# Designing a nanobody against the enamine deaminase RidA

The target is RidA, an enamine deaminase of the YjgF/YER057c/UK114 family, from Burkholderiales.

Target sequence: MSSEPQKAAAAPVTHHNPSFLWDMSAGGFAQISVAEPGRLAFLSGQVAGAPNGEHMPPDLTSQAHIVAANLKMALTELGASANDVVMVRLYVVNATTGRFQQALTALRDTFSGGKPSITTIGVQALYTPDYQLEVEMVVRVP

Starting nanobody, numbered sequentially along the chain: DVQLQASGGGSVQAGGSLRLSCVASQNISRFLKLGWYRQVPGSQRERVALIVEGHLIYAGSVEGRFTISRDNAKNSIYLQMNNLKPEDSAVYYCRAQFVRIYWGQGTQVTVSS

Predicted structure:
Amino acid sequence: MSSEPQKAAAAPVTHHNPSFLWDMSAGGFAQISVAEPGRLAFLSGQVAGAPNGEHMPPDLTSQAHIVAANLKMALTELGASANDVVMVRLYVVNATTGRFQQALTALRDTFSGGKPSITTIGVQALYTPDYQLEVEMVVRVP
Amino acid sequence: DVQLQASGGGSVQAGGSLRLSCVASQNISRFLKLGWYRQVPGSQRERVALIVEGHLIYAGSVEGRFTISRDNAKNSIYLQMNNLKPEDSAVYYCRAQFVRIYWGQGTQVTVSS
């Protein structure tokens, strides 16, 4: 993709769903994401905790909306948008297909307009027992 | 900067209702989080109700009795408080956040037995 000696005019992150892999595009994701040369930001996993110790809602869906807001604020801090997101990793405790769907529904608008690559993983526990999910991202900084 | 003006507090007997209003000086659609917090003297502010990108979150102690809403055209956030209890007595603050947090000045709610 970046084989040319000069920077191309193409989008800074491109997303691919090649036919030999199952198609993720209906969910808003890509099997392969390629970033043009540039700065990469690696976000620590985002959880529903707050800097001021604010009480966290106990349910997955409420926590996922808070995480989605945290991710959008981080993108704004970087001057980035959904198009700049390369990779997403979603960690869910007590994972089921239904709980993954609840989390992804809350996160959908954060990635709207982009098609990042994604891994979804069920985990035994997160750092604090109250956390129901954690999301990390890799972002190409524009 | 954003200014938030909270109003609608007052004294009411247990079982009564109040509606709090908060008017923002800027378009509230720009914020990811909008909400109401409350504080009694000597305690930290606690979340009462929050709108996070359209999703509503309530403290367990108020769920089923309080309703948060917003009116983007009026740049306003509301808290309808029904079946009030003495434990609901507090100064209520509205809050708006994108990256930066903005607080209203607060409005006193007093619920008597």

All structures and effects on binding described here are a model's predictions, not measurements.

## Round 1: I101R

Replacing Ile101 in CDR3 with arginine is predicted to destabilize the complex. The isoleucine has no steady contact with the target, and the arginine only grazes target Asn52. The new charge finds no partner, though such sparse contacts hardly explain the loss. The starting design remains the parent sequence.

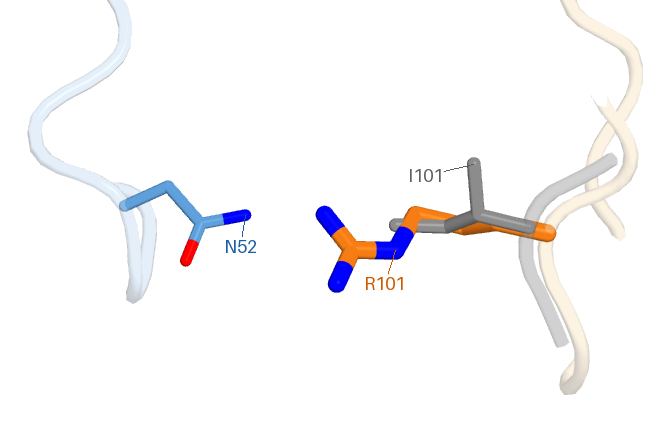
I101R near target Asn52, with the old side chain gray, the new one orange and target residues blue. The close-ups each come from a single predicted structure, whose polar contacts are dashed; the text counts only contacts that most of the models share.

## Round 2: V52H/H55Y

These two CDR2 replacements bring a large predicted loss and are dropped. In the parent sequence, Val52 packs against target His65 and Ile66, while binder His55 lies against target Ser62 and His65 and hydrogen-bonds to the serine. The variant cannot be placed with confidence. Both side chains grow, so crowding is plausible, but this round cannot say which is responsible.

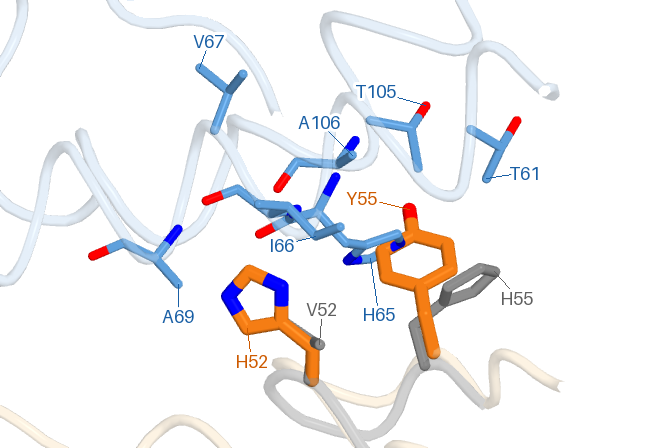
V52H/H55Y laid onto the parent's pose, near target Thr61, His65, Ile66 and Ala69.

## Round 3: V52F

Phenylalanine at position 52 is predicted to destabilize the complex severely. Again no reliable pose emerges, so Val52 stays. The valine sits directly on the helix bearing target His65 and Ile66, and I suspect there is room for a small branched side chain but not for a ring.

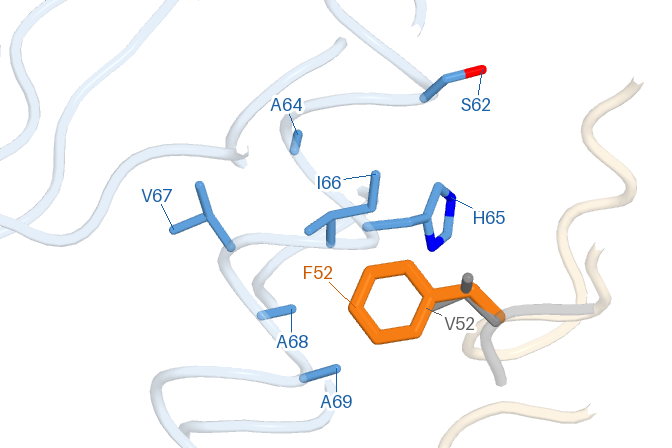
V52F laid onto the parent's pose, beside target His65, Ile66 and Ala69.

## Round 4: K33F

Exchanging Lys33 in CDR1 for phenylalanine gives a predicted gain. The lysine merely brushes target Ile66, Ala69, Asn70 and Met73, whereas the ring packs against Ile66, Ala69 and Met73. This mostly nonpolar patch probably suits a broad hydrophobic group better than a charge. Framework Arg47 also picks up a salt bridge to target Glu54, and K33F enters the parent sequence.

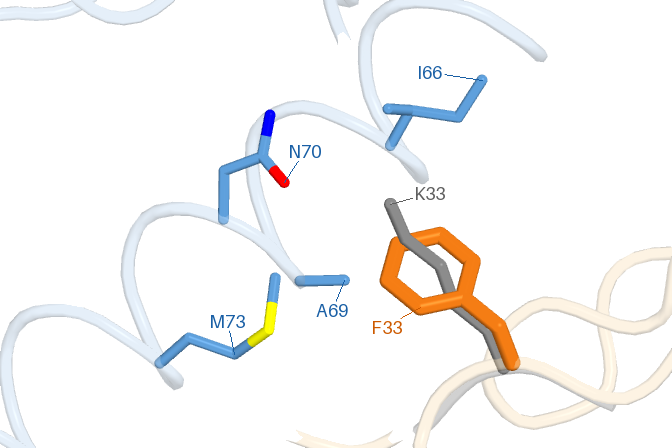
K33F facing target Ile66, Ala69, Asn70 and Met73.

## Round 5: L32I/F98A

The pair L32I/F98A comes out as a predicted loss. In CDR1, isoleucine keeps the leucine's contacts with target Ala69 and Lys72 but gives up Met73. In CDR3, Phe98 covers target Met73 and Thr76, while alanine scarcely reaches Met73. Binder Gln97 and Val99 take up contacts with those two residues, apparently without making up the difference. Either replacement could be at fault, and neither is kept.

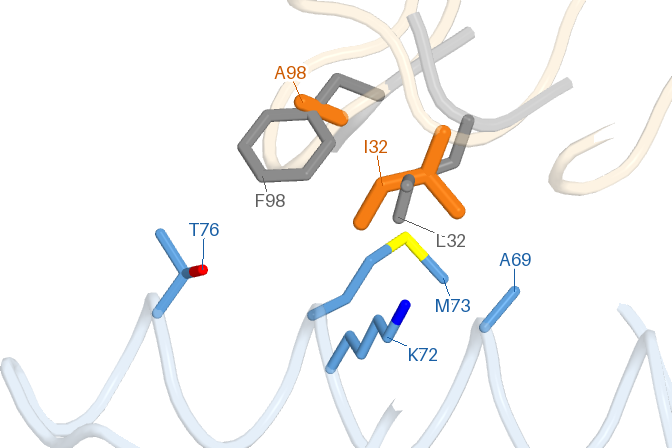
L32I/F98A with target Ala69, Lys72, Met73 and Thr76.

## Round 6: F33L

Leucine in place of Phe33 is predicted to destabilize the complex. It still packs on target Ala69 and Met73 but no longer on Ile66. CDR3 contacts shift too, with Phe98 leaving Met73, Gln97 meeting it and Val99 meeting target Thr76. Hydrophobicity alone seems insufficient, perhaps because leucine covers less surface than the ring. Phe33 is retained.

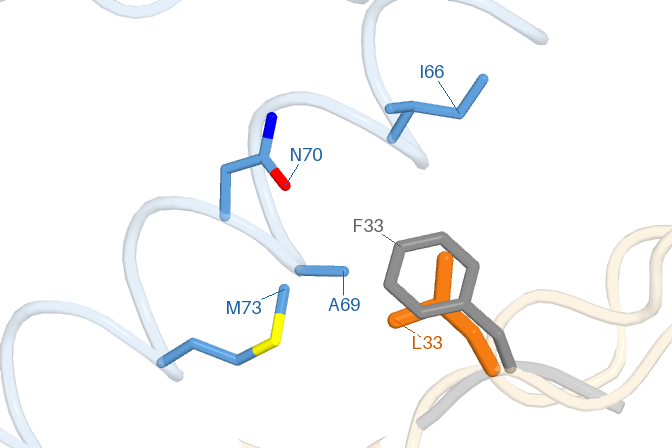
F33L against target Ile66, Ala69, Asn70 and Met73.

## Round 7: E53Q

A large predicted loss follows when Glu53 in CDR2 becomes glutamine. The glutamate packs against target Lys72 and forms a salt bridge with it, while the variant has no trustworthy pose. Since glutamine has nearly the same size and shape, the negative charge is very likely what matters. The parent sequence keeps Glu53.

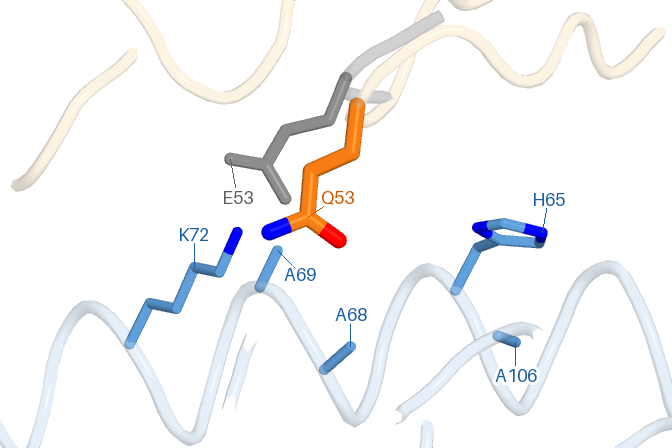
E53Q laid onto the parent's pose, near target His65, Ala68, Ala69 and Lys72.

## Round 8: I101Y

Tyrosine at position 101 leaves the predicted stability essentially unchanged. Neither it nor the isoleucine holds a steady contact with the target, so the ring presumably has nothing to pack against. The parent sequence stays as it is.

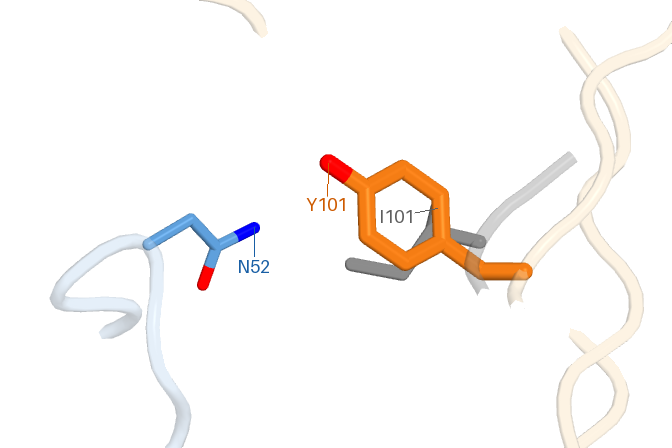
I101Y near target Asn52.

## Round 9: H55T

Threonine in place of binder His55 is predicted to destabilize the complex greatly, and is discarded. The histidine hydrogen-bonds to target Ser62 and packs against both Ser62 and His65; without it, the model finds no convincing pose. Threonine can hydrogen-bond too, but it is probably too short here and offers no flat ring for packing.

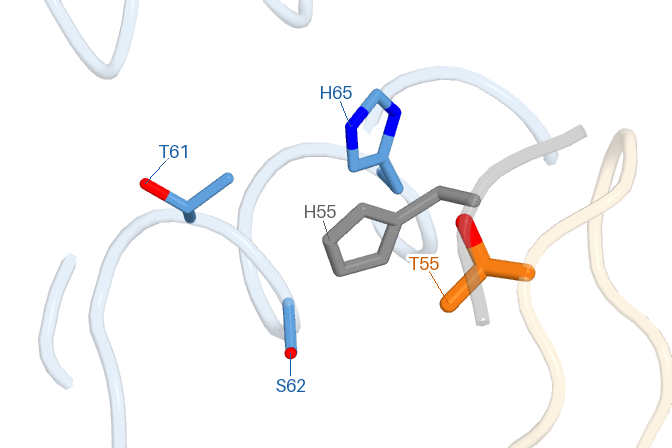
H55T with target Thr61, Ser62 and His65.

## Round 10: F98H/I101R

Together these CDR3 replacements are predicted to stabilize the complex. His98 keeps the phenylalanine's contact with target Thr76 but releases Met73, while binder Gln97 now packs on Met73 and Val99 on Thr76. Arg101 forms a salt bridge with target Glu54, where isoleucine had no steady contact.

The same arginine made no such bridge in round 1, so its value seems to depend on context. His98, or the Phe33 acquired since, may let the loop sit differently. Neither replacement can take the credit alone, and both join the parent sequence.

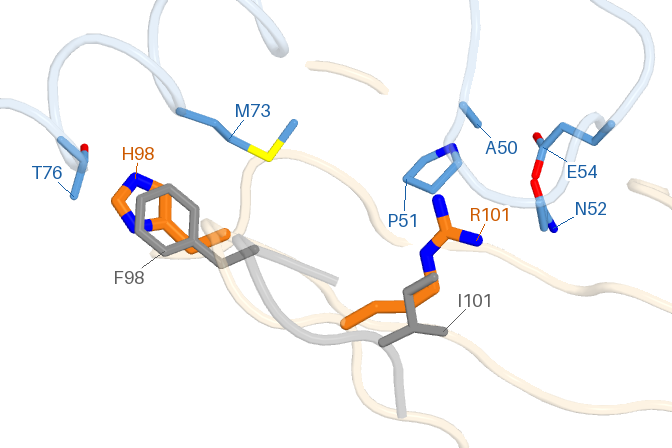
F98H/I101R with target Asn52, Glu54, Met73 and Thr76.

## Round 11: F33V

Shrinking Phe33 to valine gives a predicted loss. The ring packs on target Ala69 and Met73, which valine only skims. Binder Leu32 picks up Met73, but Arg47 loses its hydrogen bond to the backbone of target His55. As with leucine, the smaller side chain appears to underfill the site, and Phe33 stays.

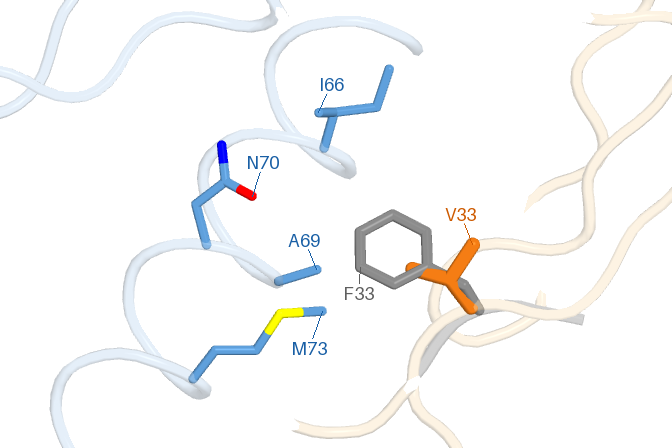
F33V opposite target Ile66, Ala69, Asn70 and Met73.

## Round 12: H55Y

On its own, H55Y makes no appreciable difference to the predicted stability. Tyrosine preserves the hydrogen bond to target Ser62 and the packing on Ser62 and His65, and also reaches Thr61. A ring with a polar group seems to be what serves here. This points toward V52H as the trouble in round 2, although the parent sequence has changed since. With no gain, binder His55 remains.

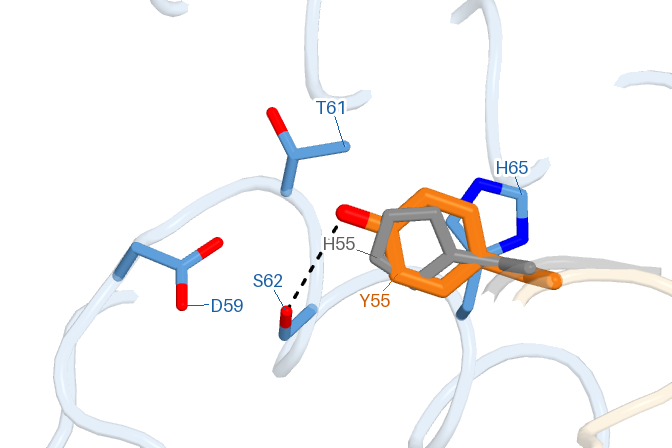
H55Y beside target Asp59, Thr61, Ser62 and His65.

## Round 13: I57E/V99T

This more polar pair is predicted to destabilize the complex and is not carried forward. Ile57 in CDR2 packs on target Pro57, Ser62 and Ile66, and glutamate loses Ile66 while bringing a charge to a largely nonpolar spot. In CDR3, Thr99 contacts target Met73 instead of the valine's Thr76. Binder Gln97 leaves Met73, and binder His55 gains target Thr61. Lost hydrophobic packing is a reasonable explanation, but the two effects cannot be separated.

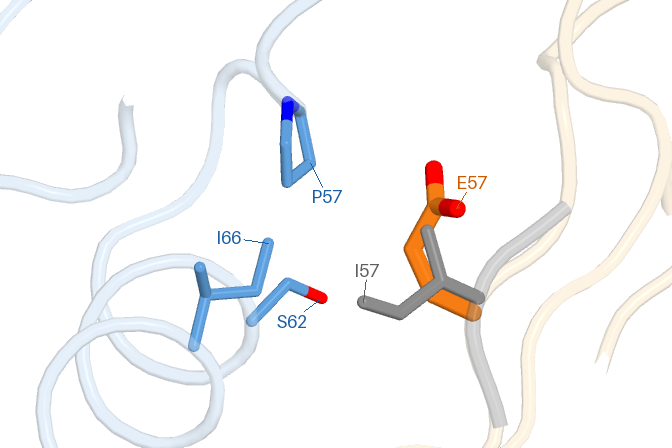
I57E with target Pro57, Ser62 and Ile66.

## Round 14: H98Y

The prediction for tyrosine at position 98 is about level with the parent sequence. Like histidine, it packs on target Thr76, and it adds a hydrogen bond to that residue. The bond brings no evident benefit, perhaps because water satisfies these groups just as well. His98 is kept.

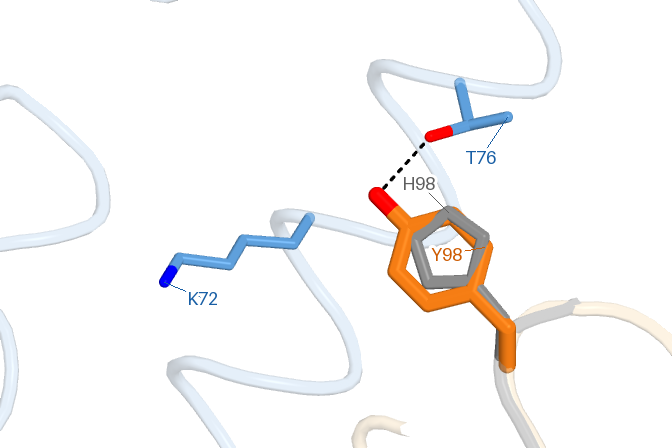
H98Y near target Lys72 and Thr76.

## Round 15: V99M

Methionine at position 99 yields a predicted gain. Valine packs only on target Thr76, whereas methionine lies across Met73, Thr76 and Glu77, and binder Gln97 gives up its contact with Met73. A long, flexible, nonpolar side chain can probably follow this helical surface further than a short branched one. V99M becomes part of the parent sequence.

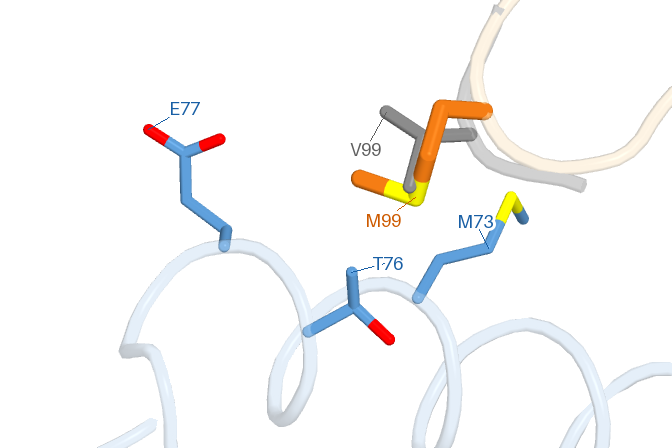
V99M along target Met73, Thr76 and Glu77.

## Round 16: V52T/E53N

The predicted loss from V52T/E53N is large, and the pair is set aside. Thr52 keeps the valine's packing on target His65 and Ile66. Asn53 hydrogen-bonds to target His65, Lys72 and the backbone of Ala106, and packs on His65 and Ala68, but the salt bridge to Lys72 is gone. Binder Leu32 also loses target Ala69.

Given round 7, I read this as neutral hydrogen bonds failing to replace a charge pair, though placing the threonine's hydroxyl against Ile66 may cost something too.

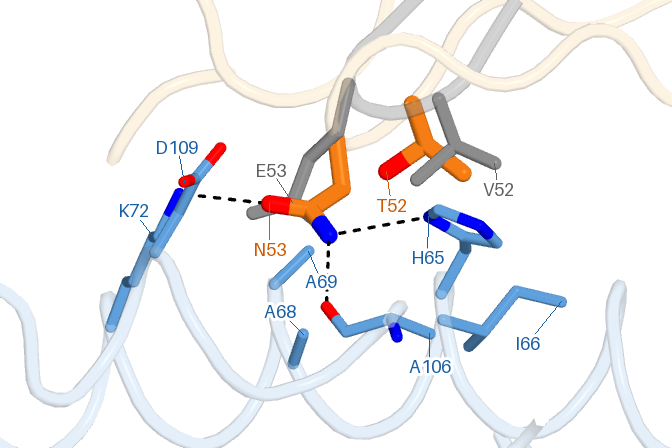
V52T/E53N among target His65, Ile66, Ala68, Lys72 and Ala106.

## Round 17: F33S

Serine at position 33 is predicted to destabilize the complex sharply. The ring's packing on target Ile66, Ala69 and Met73 vanishes with no steady contact in its place, and binder Arg47 loses its salt bridge to target Glu54. Small and polar, serine presumably leaves the hydrophobic patch uncovered. The parent sequence retains Phe33.

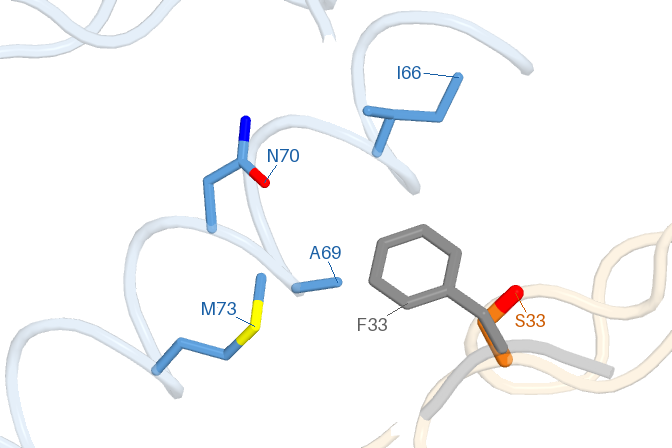
F33S across from target Ile66, Ala69, Asn70 and Met73.

## Round 18: M99F

Changing Met99 to phenylalanine produces a large predicted loss, so methionine stays. The ring packs only on target Glu77, abandoning Met73 and Thr76. It is amply hydrophobic, but probably too rigid and wide to settle along the helix as methionine does.

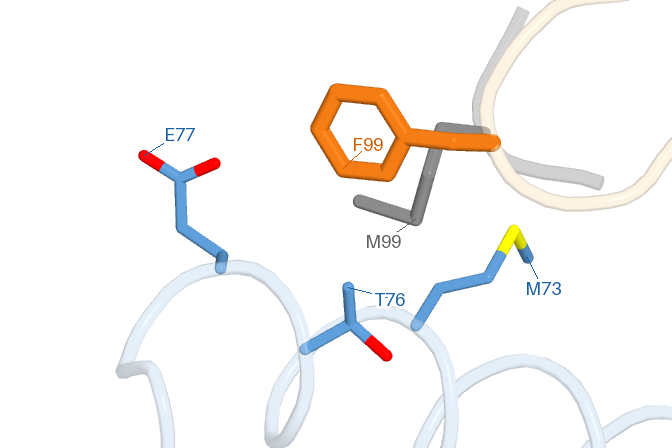
M99F with target Met73, Thr76 and Glu77.

## The final design: K33F/F98H/V99M/I101R

The best design is the one reached in round 15. It is predicted to form a far more stable complex than the starting nanobody, and its interface is modelled with confidence.

Final sequence: DVQLQASGGGSVQAGGSLRLSCVASQNISRFLFLGWYRQVPGSQRERVALIVEGHLIYAGSVEGRFTISRDNAKNSIYLQMNNLKPEDSAVYYCRAQHMRRYWGQGTQVTVSS

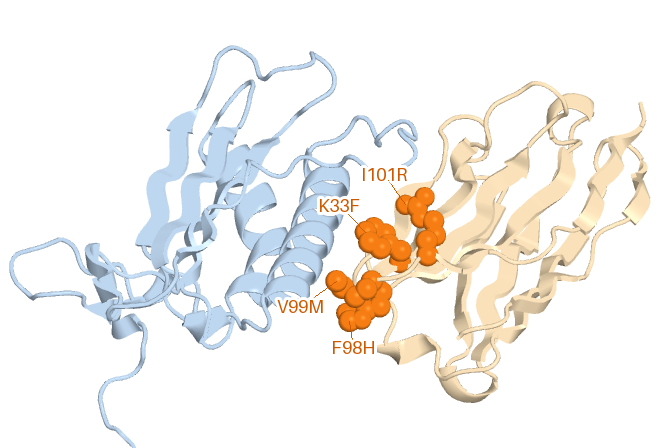
The whole final complex, with the target pale blue, the binder pale orange and the side chains that differ from the start as orange spheres.

## What this target wants from a binder

The predictions favor close, well-sized packing along the target's helical surface from Ser62 to Glu77. Binder position 33 does best with a large hydrophobic ring over target Ile66, Ala69 and Met73, and position 99 with a flexible methionine across Met73, Thr76 and Glu77. Position 52 suits a compact valine, and position 55 a hydrogen-bonding ring, histidine or tyrosine, at target Ser62. Binder Leu32 and Ile57 add nonpolar packing, though neither was varied alone. Position 98 accepts histidine or tyrosine about equally.

Among charged contacts, the clearest preference is for glutamate at binder position 53, opposite target Lys72. Target Glu54, in a loop, is held by framework Tyr37 and Arg47, neither of which was varied, and by Arg101, which is favored only in the company of the other replacements.

The predictions argue against neutralizing position 53, putting a ring at 52, putting phenylalanine at 99, or shrinking 33 or 55. Extra hydrogen bonds bring no predicted gain in these rounds, and are a poor trade for the salt bridge to target Lys72.